Shaping a minibinder against protein adenylyltransferase

The surface we are covering on protein adenylyltransferase has two characters. On one side, a loop runs into a helix that displays hydrophobic side chains. Beside it, strands and loops present a cluster of aspartates. Our binder, a helical protein of 83 residues, lies across both.

Here is the target: MESKEEIICALKQQMPYLHQKYGVDKLALFGSFAKGNASRESDVDLVVEFNKTPGLRFMELAQHIEKTLGKKVDLLTPEGVRHIRVPKSRENIKKQMQYV

And here is the starting design: DNPYDFDFKGIEDISLEEQIRVARRALKGDSAAFRLAMAIAVYYTAKMNGMSPEDLAEEIKESKLPEEMFRKLIRFHLKRLLR

Co-folded model of the target and the binder:
Amino acid sequence: MESKEEIICALKQQMPYLHQKYGVDKLALFGSFAKGNASRESDVDLVVEFNKTPGLRFMELAQHIEKTLGKKVDLLTPEGVRHIRVPKSRENIKKQMQYV
Amino acid sequence: DNPYDFDFKGIEDISLEEQIRVARRALKGDSAAFRLAMAIAVYYTAKMNGMSPEDLAEEIKESKLPEEMFRKLIRFHLKRLLR
């Protein structure tokens, strides 16, 4: 799984399952894959919006997506983005977000 | 000793640099660093999910979350710190 388009396509096909199993309402790609400068070793960075507080399903979701994509995954929620201390980093993530 | 009995007192006073250092040591197998890195990672994971740290800690205790999953939490937190 090598490109932004391939990642988005794979995740889009999974969205009904992610919604049903993990309560995912929205999923957006950001980071190096969204910017188009990822290497083969780059993590897939995602913002995930759940329909209710996920608890530990956050970790189960991360593992599921890693198996689906064959890449390490890092997840944030919108609350997690708000907690990033550097305002420029928060702004950059919001600009980079590409919804699945 | 109960590995699920987290003490969150003072975690917000730990500097960004020290949080990074502790997480890296924990992931390299430093067991003293691992205990602190777990508490830090649980605390901030809860905040980022809109939960209280105590609520997430209770879920972890009830699920008996294995050590490998704590390593993932620490790795996620380390990645966020490096942003």

Binder helices 2 and 3 cover target P54, G55 and L56. Helix 4 lays L73 and F76 against target M59, while binder K79 and R83 reach the acidic cluster of target D43, D45 and D74. All the interfaces are computer models, and every effect on binding is predicted from them, not measured. Each design is built on the current lead, the best so far, and compared with it. Mutations are always in the binder, and I label target residues as such.

Design 1. R75→K + R83→K scores below the starting design. Originally, R75 sits near the like charge of target K72, while R83 rests on target F30 and forms salt bridges with target D45 and D74. Lysine keeps the charge but lacks arginine's flat, hydrogen-bonding guanidinium group. The variant cannot be placed reliably on the target, so we have no new contacts to explain the loss.

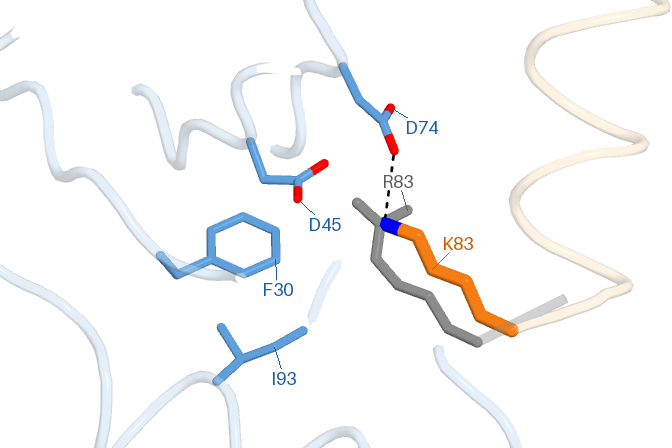
R83→K is shown with target F30, D45 and D74, with the old side chain in gray, the new one in orange and target residues in blue. Each close-up shows one of several predicted models, with close polar atoms joined by dashes; only those that persist from model to model count as bonds in the text.

Design 2. E59→T + K72→L scores about level, and we keep the starting design. T59 still touches target L56 but loses glutamate's hydrogen bond to its backbone. On helix 4, position 72 trades a salt bridge with target E66, and packing on target M59 and Q63, for contact with target A62. Elsewhere, contacts appear at target F58 and disappear at target L56 and M59, so the changes may roughly cancel.

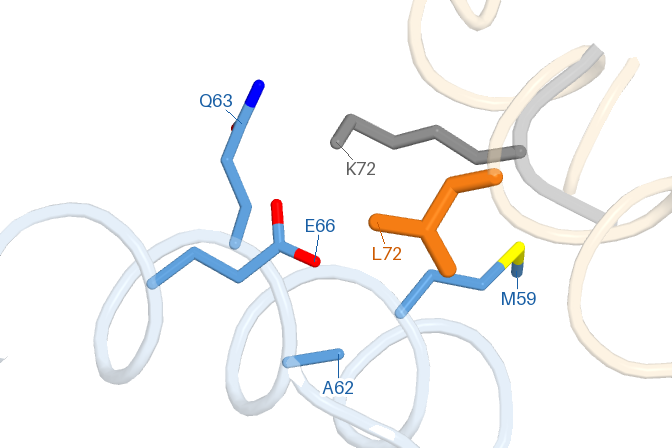
K72→L is shown beside target M59, A62, Q63 and E66.

Design 3. L16→Y + L73→W brings a large predicted loss. L16, on helix 1, only grazes target R85, whereas L73 sits against target M59 in the hydrophobic patch. Tryptophan may be too bulky there, but without a trustworthy model of the complex, and with both mutations made together, that remains a guess.

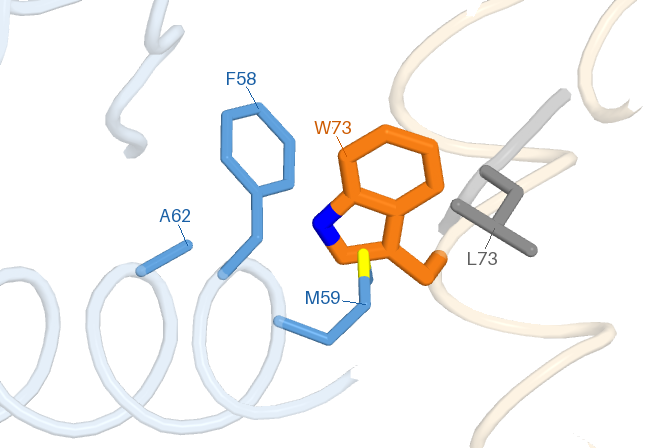
L73→W is shown near target F58, M59 and A62, with the variant superimposed on the earlier design's pose.

Design 4. With M48→R + K79→R, the design scores far below the current lead. M48, on helix 2, touches target G80 and makes a backbone hydrogen bond to target T77, while K79 pairs with target D43 and D45. No dependable arrangement emerges for the variant. A charge at 48 or a larger head group at 79 could be responsible.

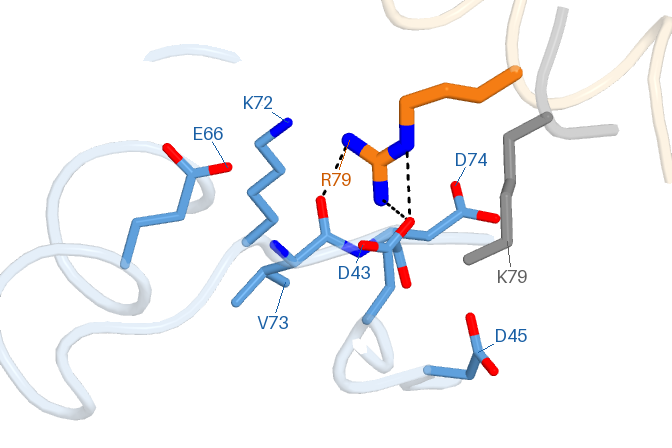
K79→R appears with target residues including D43, D45 and D74.

Design 5. L65→M + K72→L gives a predicted gain and becomes the current lead. In the loop before helix 4, L65 lies against target L56, whereas M65 only brushes target L56 and M59. L72 again gives up the salt bridge and meets target A62. Meanwhile, T45 and N49 pick up target F58, and M69 reaches target E60, although I60 and F76 shed some packing. Much of this also happens in design 2, so the contacts do not clearly explain the gain. Both mutations carry forward.

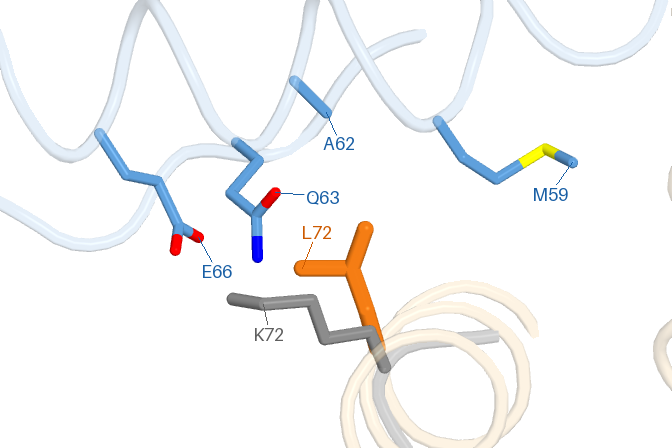
Target M59, A62, Q63 and E66 are drawn around K72→L.

Design 6. L73→E, on its own, produces a large predicted loss. Glutamate still lies against target M59, as leucine does, and M65 even gains packing on target L56 and M59. The likely problem is chemical: a carboxylate pressed against methionine gives up water without finding a charged partner. Keeping a contact does not mean keeping its value.

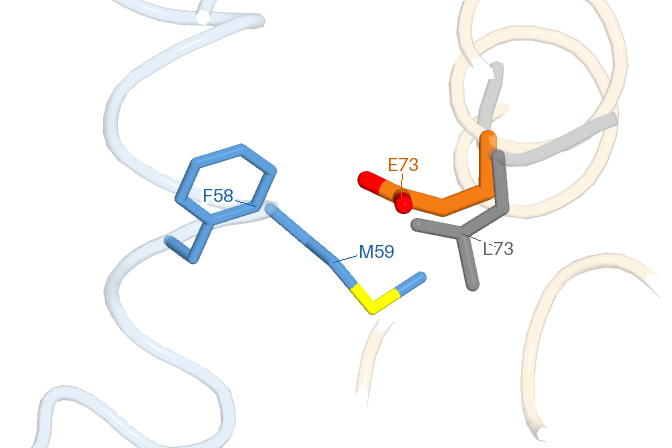
L73→E is shown next to target F58 and M59.

Design 7. L73→S + F76→Y scores far below the current lead. The small, polar serine hardly reaches target M59. Tyrosine adds a hydrogen bond to the backbone of target V73, but lacks phenylalanine's contacts with target F58 and D74. Thinner hydrophobic packing along helix 4 is a plausible cause, though we cannot divide the loss between the mutations.

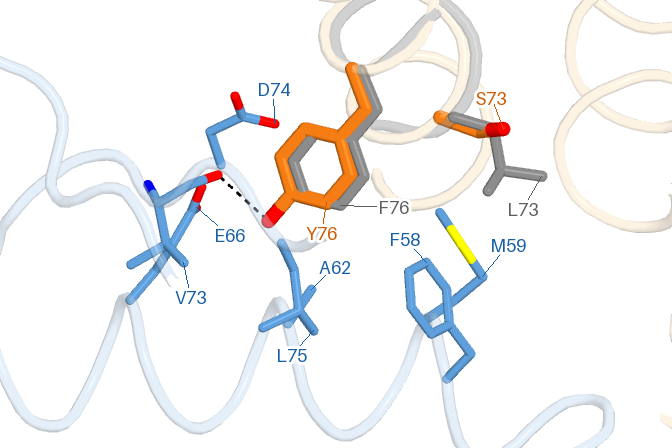
L73→S + F76→Y appears with target residues including F58, M59, A62 and V73.

Design 8. For L73→I + R75→N, the predicted loss is large. Isoleucine preserves contact with target M59. In the current lead, R75 forms a salt bridge with target E66 and leans on target K72, but N75 makes no lasting contact. F76 also loses target L75. The missing salt bridge may matter, as may isoleucine's branching close to the helix backbone.

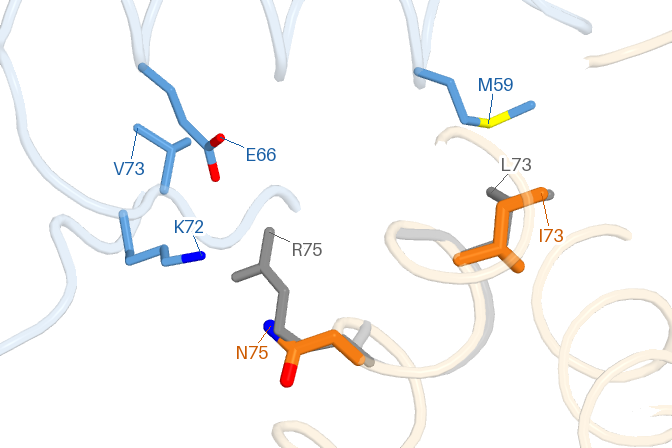
L73→I + R75→N is shown with target M59, E66, K72 and V73.

Design 9. L56→F scores above the current lead and replaces it. From helix 3, the binder's leucine reaches only target G55, while phenylalanine extends across target G55, L56 and M59. Glycine has no side chain and leaves its backbone accessible, so a broad ring plausibly covers this spot and its hydrophobic neighbours better. Here the gain belongs to a single mutation, and we keep it.

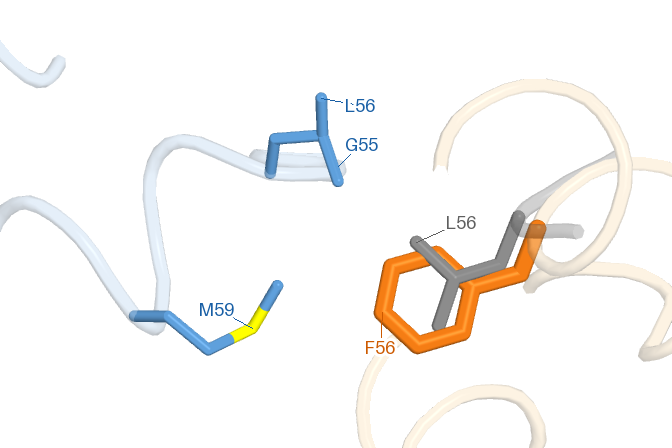
L56→F is shown beside target G55, L56 and M59.

Design 10. L16→D + I60→W results in a predicted loss. Both original residues barely reach the target. Now D16 forms a salt bridge with target R85, and W60, on helix 3, lies against target L56 and M59, while F76 loses target L75. The added contacts do not explain the result. Perhaps accommodating them costs more than they return.

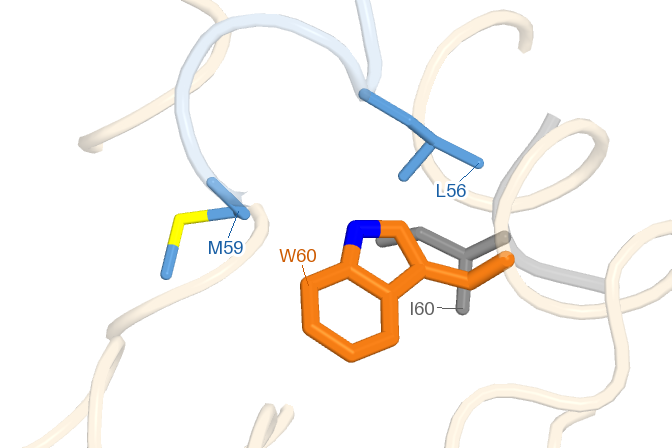
I60→W appears alongside target L56 and M59.

Design 11. K47→R + L73→E scores far below the current lead. K47, on helix 2, only skims target E79, and L73 rests on target M59. The variant has no reliable modelled placement. Since L73→E alone causes a large loss in design 6, glutamate is the likelier culprit, and we learn little about position 47.

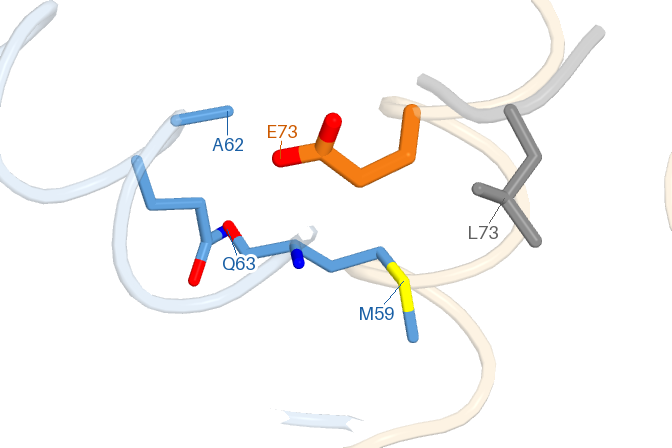
L73→E is shown with target M59, A62 and Q63, with the variant overlaid on the earlier design's pose.

Design 12. E59→D + S63→K leaves the prediction essentially unchanged, and neither mutation is kept. Both sit on helix 3, facing target L56. The shorter aspartate keeps that contact but loses the backbone hydrogen bond, while lysine packs where serine scarcely reaches. These effects may offset each other, or both may be small.

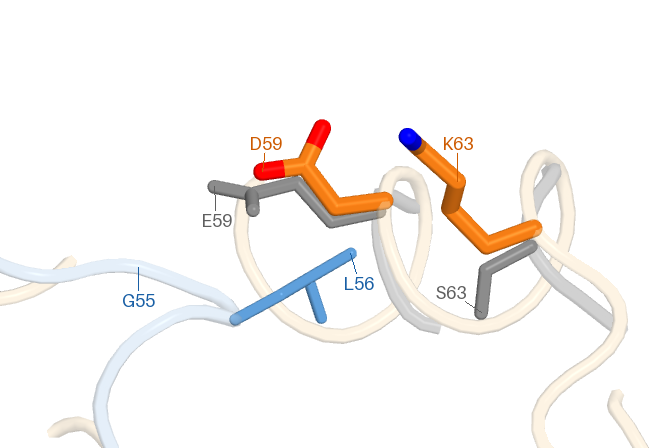
E59→D + S63→K is drawn with target G55 and L56.

Design 13. E59→D + L72→T roughly ties with the current lead, which stays. Aspartate again drops the hydrogen bond to target L56. L72 now rests on target M59 in the current lead, and threonine does the same. F76 gains target M59 as F56 loses target G55 and M59. Position 72 appears able to accept a smaller, more polar residue.

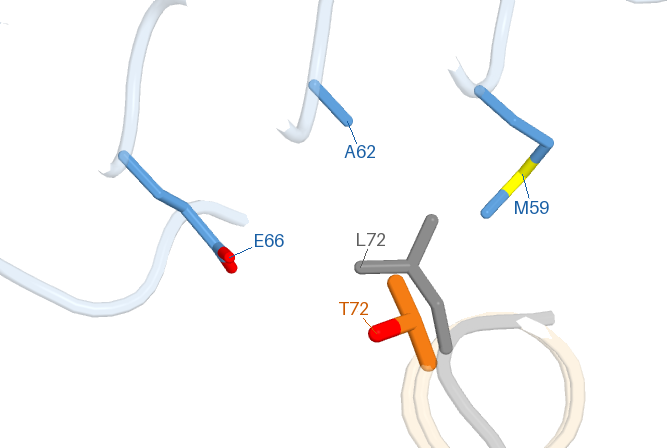
L72→T is shown near target M59, A62 and E66.

Design 14. F76→Y alone gives a large predicted loss. The ring retains its contacts with target F58, A62, V73, D74 and L75, and gains a hydrogen bond to the backbone of target V73. Elsewhere, F56 loses target M59, and R83 loses a backbone hydrogen bond to target S89. The only chemical addition is a hydroxyl, so I infer that burying it, or shifting to fit it, outweighs the new bond.

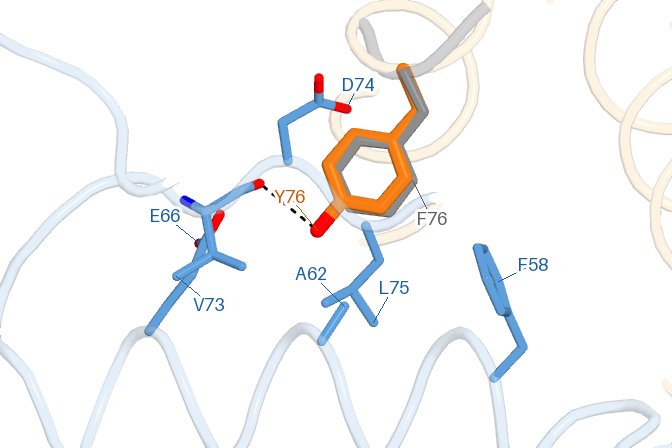
F76→Y appears among target F58, A62, E66, V73, D74 and L75.

Design 15. With L16→R + E59→D, there is no clear predicted change, and the current lead stands. R16 comes up against target R85, which leucine only grazes, despite their like charges. D59 touches target L56 without the hydrogen bond, and L72 and R80 lose their packing on target M59 and L76, respectively. These mostly unpromising changes do not account for the level result.

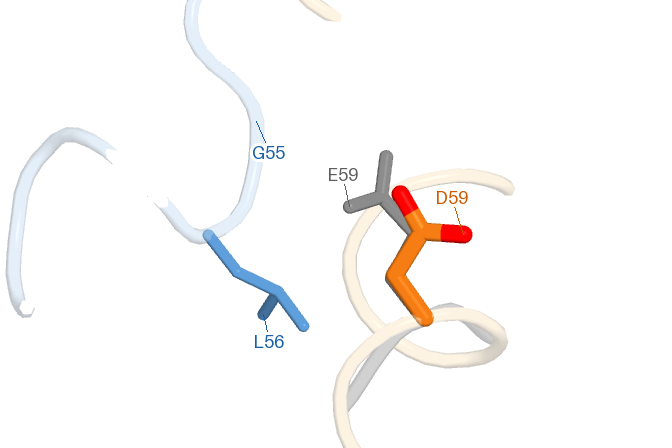
E59→D is shown next to target G55 and L56.

Design 16. L73→M + R83→N scores about the same and is not carried forward. Methionine preserves hydrophobic contact with target M59. At the binder's end, asparagine gives up arginine's salt bridges to target D45 and D74 and its packing on target F30 and I84, and merely brushes target V86 and S89. However, K79 and R80 now pair with target D74, so neighbouring positive charges may be compensating.

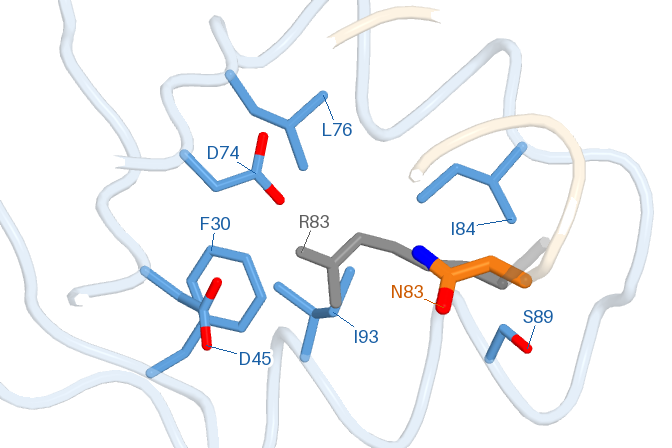
R83→N appears with target residues including F30, D45, D74, I84 and S89.

Design 17. E59→F scores far below the current lead. Phenylalanine touches target L56 but loses the backbone hydrogen bond. That alone seems insufficient, because designs with threonine or aspartate here also lose it and stay level. More likely the bulky ring disturbs nearby packing: T45 loses target F58, and F56 loses target G55.

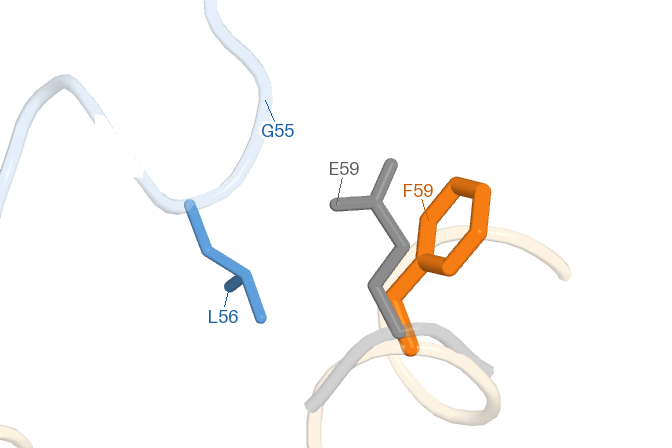
Target G55 and L56 are drawn beside E59→F.

Design 18. N49→L + F76→M delivers a large predicted gain, and both mutations enter the current lead. On helix 2, leucine keeps asparagine's contact with target P54 and adds target F58, matching a nonpolar side chain to nonpolar partners. M76 retains target A62 and D74 and gains target M59, while releasing target F58, V73 and L75. M48 also settles against target L76 and T77, though F56 loses target M59. Flexible methionine may let the helices seat better, but neither mutation is tested alone, so the credit stays with the pair.

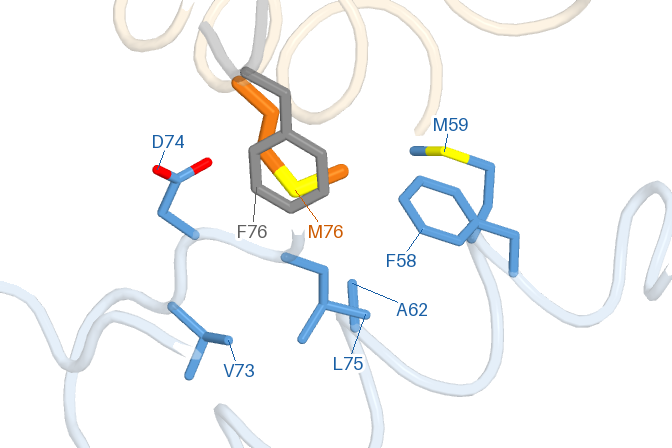
F76→M is shown among target F58, M59, A62, V73, D74 and L75.

Design 19. L49→W brings a predicted loss, so leucine stays. Tryptophan keeps target P54 and F58 and extends to target G55. At the same time, M51 loses target G55, and M48 loses its packing on target T77. The large ring seems to gain its contact at its neighbours' expense.

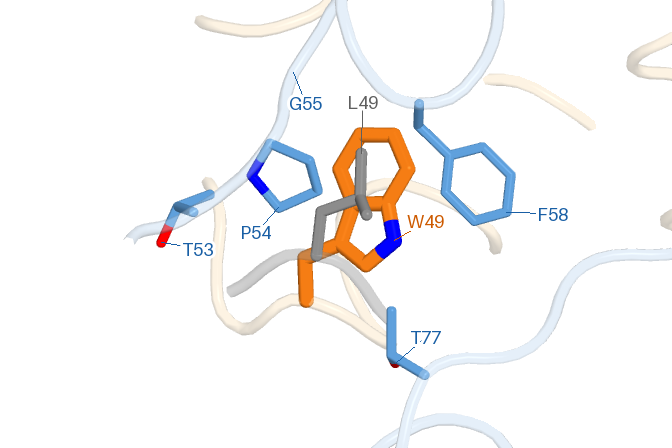
L49→W appears with target T53, P54, G55, F58 and T77.

The best overall is design 18, which carries N49→L + L56→F + L65→M + K72→L + F76→M. It scores far above the starting design, and its interface is modelled with confidence.

Here is its sequence: DNPYDFDFKGIEDISLEEQIRVARRALKGDSAAFRLAMAIAVYYTAKMLGMSPEDFAEEIKESKMPEEMFRLLIRMHLKRLLR

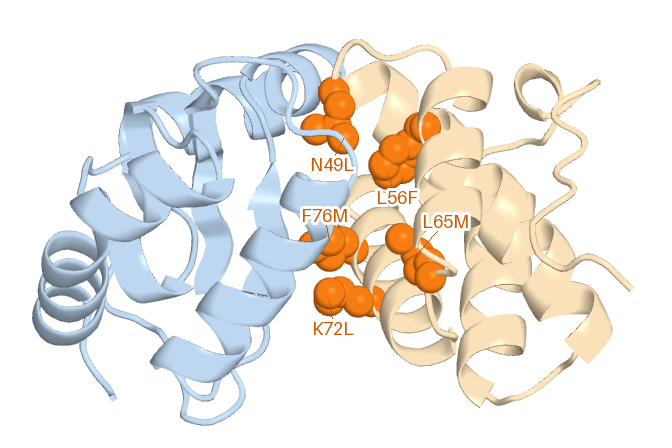
The whole final complex shows the target in pale blue and the binder in pale orange, with side chains that differ from the start as orange spheres.

So what does this target want? On its hydrophobic patch, the predictions favor nonpolar side chains of the right size: leucine at 49 against target P54 and F58, phenylalanine at 56 over target G55 and L56, and leucine, or perhaps methionine, at 73 against target M59. Methionine at 76 is favored together with L49, and M48 extends the packing to target L76 and T77.

Around that core, the best-scoring design keeps complementary charges, with R75 at target E66, and K79 and R83 at the aspartates, although R83 appears replaceable when its neighbours step in. Position 72 seems tolerant, and position 59 accepts glutamate or a smaller polar residue.

The predictions argue against glutamate at 73, tyrosine at 76, phenylalanine at 59 and tryptophan at 49. Each still touches the target, and some add contacts. What the predictions favor is a side chain that matches the local chemistry and leaves its neighbours room to pack.